User: What is the target, and where does the binder sit?

Reply: The target is YwzG, a putative bacterial DNA-binding protein. The site spans a helical surface rich in aromatic side chains and neighbouring strands bearing arginine and lysine.

User: Here are the sequences, the second an 87-residue minibinder.

Target: MDIDREFLKGSVSLLLLNLLSRGAMYGYEIFQEASRRSAQAFEFKEGTLYPALHQLEKKGLIQSEWRTGENGRERKYYALTPKGRKSARDYEKQWQHLTGAVNAVLGSE

Starting binder: SSFEKIEKKMSKYFAEDFKGFDEKAKELAEKILERLLEALKENFGEISEEEAQDVIREKLDESDVSGEDKFEIIEAIMDIIERIEKQ

How do they meet?

Reply: All structures and effects on binding here are a model's predictions, presumably reasonable guesses but not measurements. The binder mainly uses its third and fourth helices. Its F71 lies against target G27, E46, L49, Y50 and L53, its E75 hydrogen-bonds to target Y78, and its E68, D69 and E72 pair with target arginines. Each mutant carries replacements in the binder and is compared with the template, the best design so far.

User: What do F71Y and D79S do?

Reply: They are predicted to be very harmful. Binder Y71 trades target L53 for Y28, while S79 still touches target W66. The added hydroxyl may suit this largely nonpolar patch poorly, though the serine could also contribute.

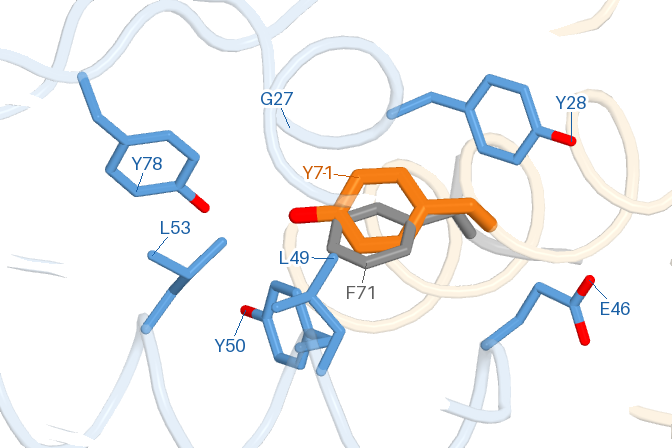
F71Y near target Y28, L49 and L53, with the old side chain gray, the new one orange and target residues blue. In every panel, a dashed line is a polar contact in that particular model; the description keeps to bonds found in a majority of the models.

User: And E68D with E75L?

Reply: This mutant is also predicted to be very harmful. Binder D68 adds a salt bridge to target R73, but E72 loses its own. Leucine at 75 still touches target Y50 but cannot hydrogen-bond to Y78, which may be part of the cost.

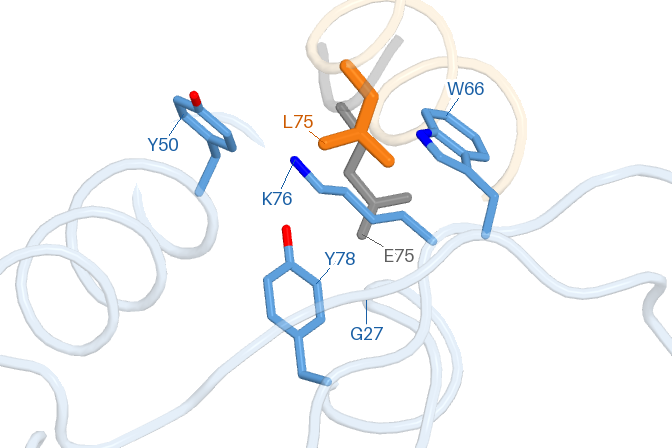
E75L beside target Y50, W66 and Y78.

User: What about R57Q and E68Q?

Reply: The pair is predicted to be helpful and enters the template. Binder Q57 keeps the hydrogen bond to target G47's backbone and reaches K45, which now forms a salt bridge with binder D61. Removing a positive charge near that lysine plausibly helps. Binder Q68 stays against target Y28 but gives up its salt bridge to R75. Neither replacement can be credited alone.

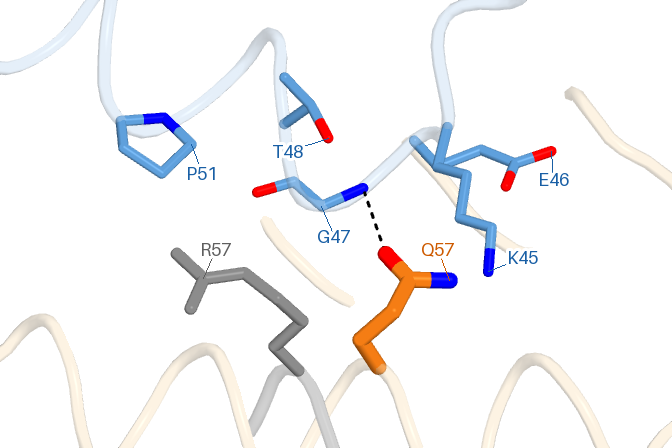
R57Q near target K45 and G47.

User: How do F71Y and E75F fare?

Reply: They are predicted to be severely harmful. Binder Y71 bonds to target F44's backbone but leaves G27 and Y50. Binder F75 touches those residues instead and loses the hydrogen bond to target Y78, so the rings may be competing for space.

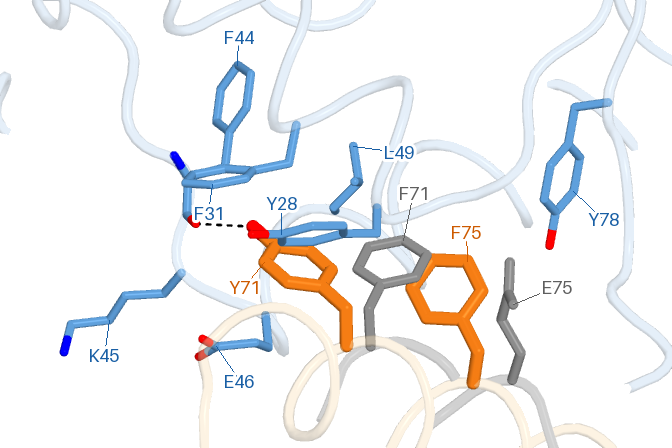
F71Y and E75F among target F44, L49 and Y78.

User: Suppose E75F comes with E72D?

Reply: That is predicted to be harmful. Binder D72 retains the salt bridges to target R73 and R75. Binder F75 again forfeits the Y78 bond, and F71 loses target G27 and Y50, consistent with crowding.

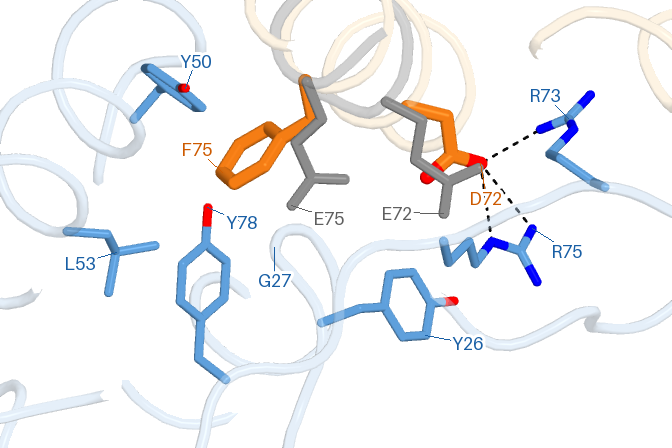
E75F and E72D near target Y50, R73, R75 and Y78.

User: What happens with G20W and G67Y?

Reply: The mutant is predicted to be harmful. Both glycines only graze the target. Now binder W20 meets target G72 and R73, and Y67 lies against Y28 and F31 and bonds to the backbone of F44 and E46. However, binder F21, Q53 and Q57 lose contacts, so the bulk may disturb the existing fit.

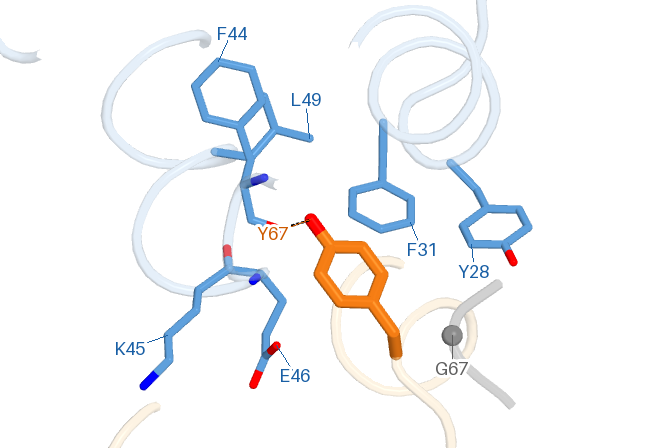
G67Y beside target Y28, F31, F44 and E46.

User: And G20W with D69W?

Reply: This too is predicted to be harmful. Binder W20 hardly reaches the target, and W69 merely rests on target R73, where aspartate forms a salt bridge. Binder F21 again loses R73, perhaps because tryptophan reshapes its loop.

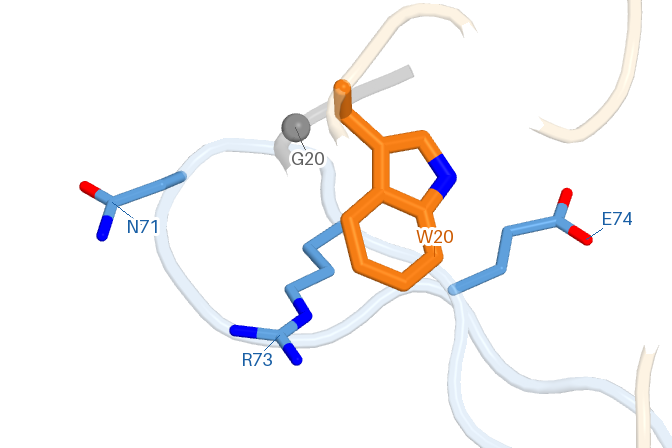
G20W near target N71, R73 and E74.

User: What about K70Q and E82Y?

Reply: Together they are predicted to be very harmful. Binder Q70 lacks the lysine's contact with target E46, and Y82 touches target H54 without the glutamate's hydrogen bond. Binder E49 also loses its bond to H54, and scattered other changes suggest a shifted binder.

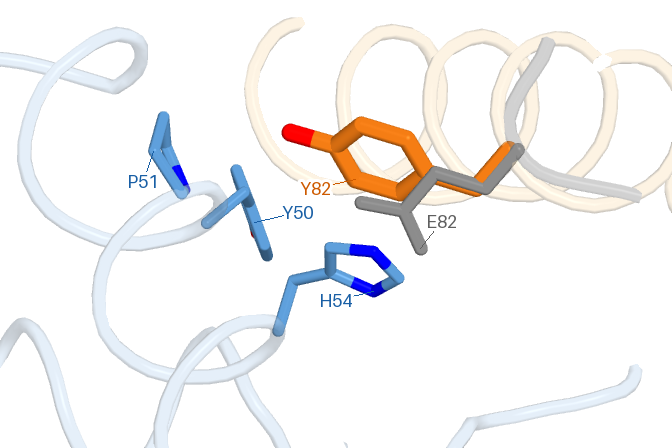
E82Y near target Y50 and H54, with the old binder laid onto the new pose.

User: How about D61Q and Q68V?

Reply: These replacements are predicted to be harmful. Binder V68 still touches target Y28, but neutral Q61 loses the salt bridge to target K45, and Q57 leaves that lysine too. The missing charge pair is a plausible cause.

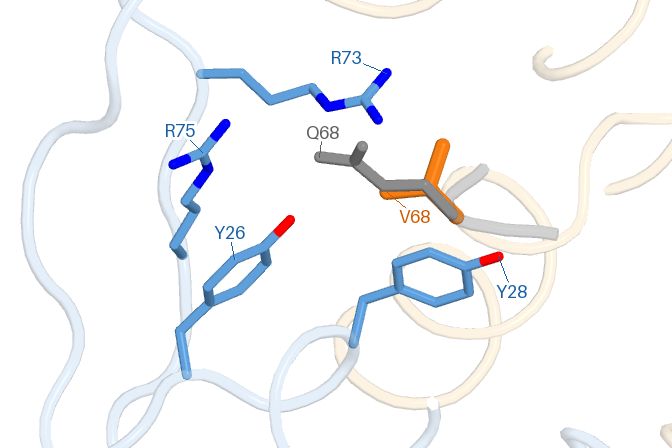
Q68V beside target Y26 and Y28.

User: What do Q68E and E75F do?

Reply: The combination is predicted to be strongly harmful. Binder E68 restores the salt bridge to target R75, but F75 again lacks the bond to target Y78, while binder F71 loses target G27 and D61 loses K45.

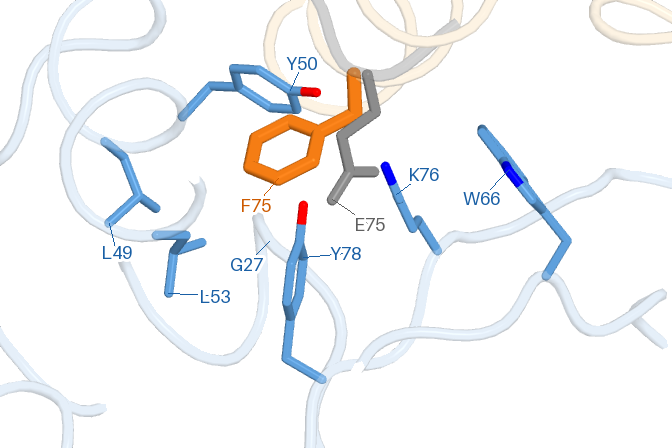
E75F among target G27, Y50, L53 and Y78.

User: And D17M with Q53I?

Reply: This mutant is predicted to be helpful and becomes the template. In the binder's first helix, D17 has no lasting contact, whereas M17 reaches target W66 and E74. Binder position 53 moves from target P51 to G47. Methionine suits a tryptophan ring and isoleucine can cover a glycine's exposed backbone, so either may contribute.

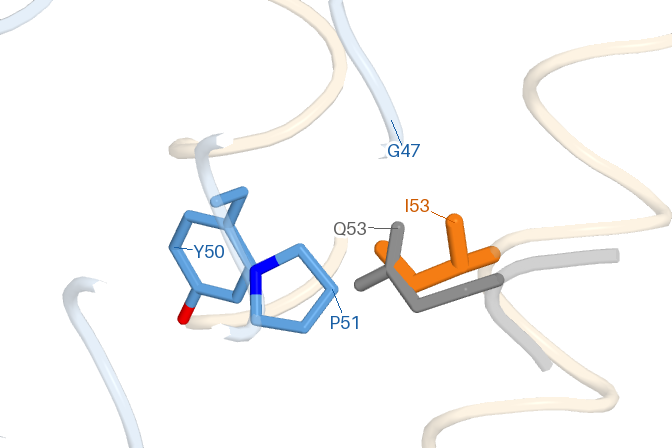
Q53I near target G47, Y50 and P51.

User: What about G20F and I74F?

Reply: They are predicted to be harmful. Binder F20 meets target G72 and R73, and F74 adds G47 to the isoleucine's contacts with target E46 and Y50. Binder F71 loses target L49, but the contacts offer no clear explanation.

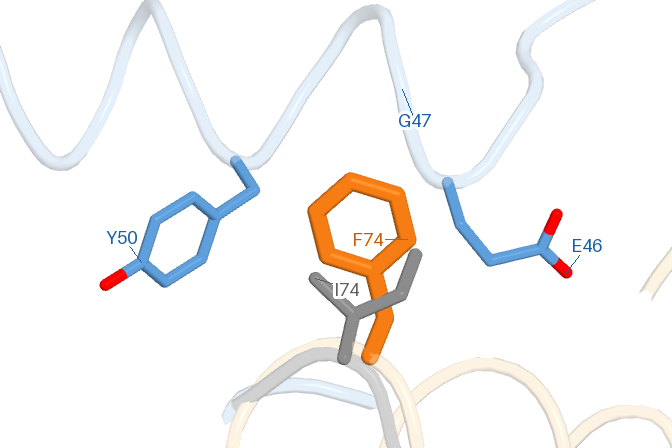
I74F beside target E46, G47 and Y50.

User: How do I53K and E75D fare?

Reply: The pair is predicted to be very harmful. Binder K53 leaves target G47 and only brushes P51. The shorter D75 keeps the hydrogen bond to target Y78 but no longer lies against Y50, suggesting that reach may matter alongside bonding.

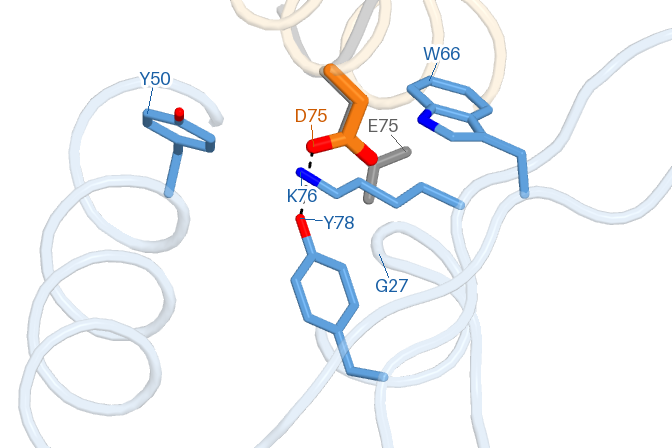
E75D near target Y50, K76 and Y78.

User: And F71Y with E72D?

Reply: That mutant is predicted to be harmful. Binder Y71 loses target L49, and D72 keeps its salt bridge to target R73 but not R75. Either loss could matter.

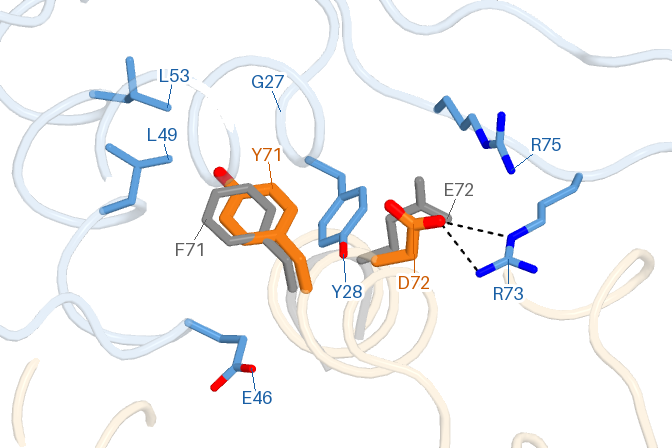
F71Y and E72D near target L49, R73 and R75.

User: What happens with E49Q and E72Y?

Reply: They are predicted to be harmless, with no real gain, so the template stays. Binder Q49 preserves the hydrogen bond to target H54. Binder Y72 exchanges the arginine salt bridges for contact with target W66 and E74, which may compensate.

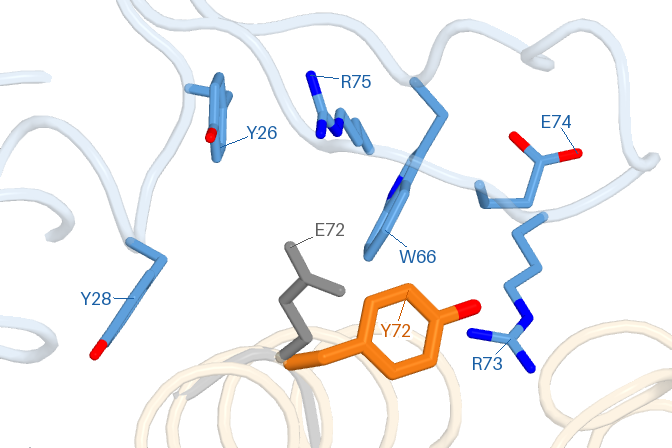
E72Y near target W66, R73, E74 and R75.

User: What about E49Y and E72Q?

Reply: This mutant is likewise predicted to be harmless, leaving the template unchanged. Binder Y49 rests on target P51 and H54 without the hydrogen bond, while Q72 replaces the salt bridges with hydrogen bonds to target R73 and the backbone of E74.

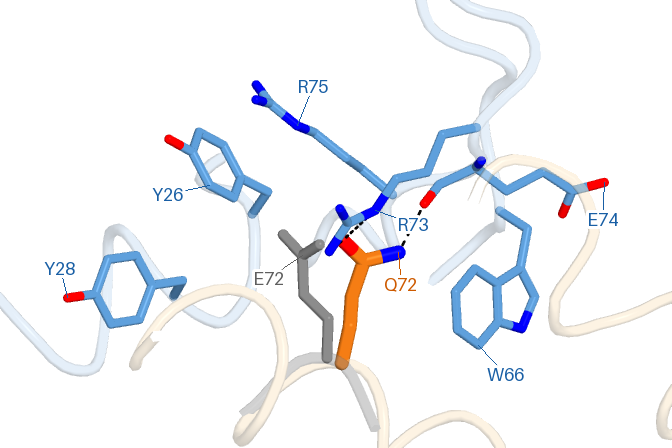
E72Q beside target R73, E74 and R75.

User: And E49F with E72M?

Reply: These are predicted to be harmless too, but are not carried forward. Binder F49 lies against target Y50, P51 and H54, and M72 against target R73 and R75. Nonpolar contact apparently substitutes for the polar bonds here.

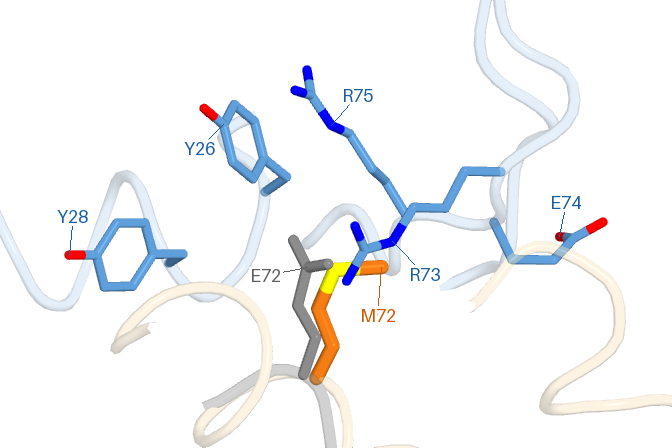
E72M beside target R73 and R75.

User: Which design is best overall?

Reply: The template carrying D17M, Q53I, R57Q and E68Q, which is predicted to be far better than the start and has a confidently modelled interface.

Final binder: SSFEKIEKKMSKYFAEMFKGFDEKAKELAEKILERLLEALKENFGEISEEEAIDVIQEKLDESDVSGQDKFEIIEAIMDIIERIEKQ

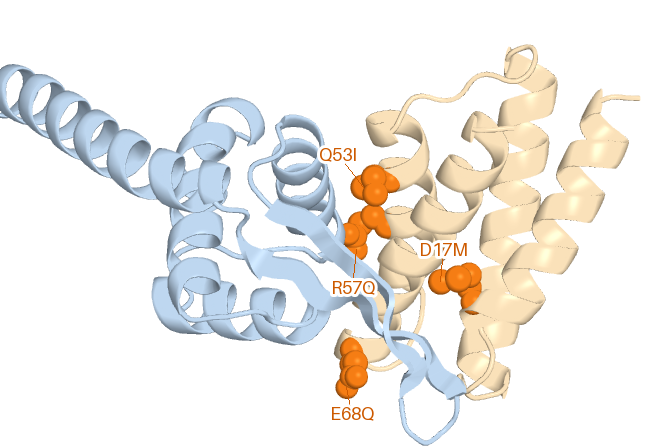
The final complex, with the target pale blue, the binder pale orange and side chains that differ from the start as orange spheres.

User: What does this target want from a binder?

Reply: Replacements come in pairs, so individual roles are inferred. The predictions favor phenylalanine at binder position 71, against target Y28, F31 and L49, and glutamate at 75, long enough to lie on target Y50 while bonding to Y78. Around these, they favor nonpolar M17 and I53 against target W66 and G47, neutral glutamines at 57 and 68, and an acid at 61 for target K45. Binder positions 49 and 72 accept varied polar and nonpolar side chains.

The predictions disfavor mutants with tyrosine at 71, leucine, phenylalanine or aspartate at 75, or large rings at 20, 67 or 74. They also favor keeping binder D69, K70 and E82, and preserving the existing fit over simply adding contact.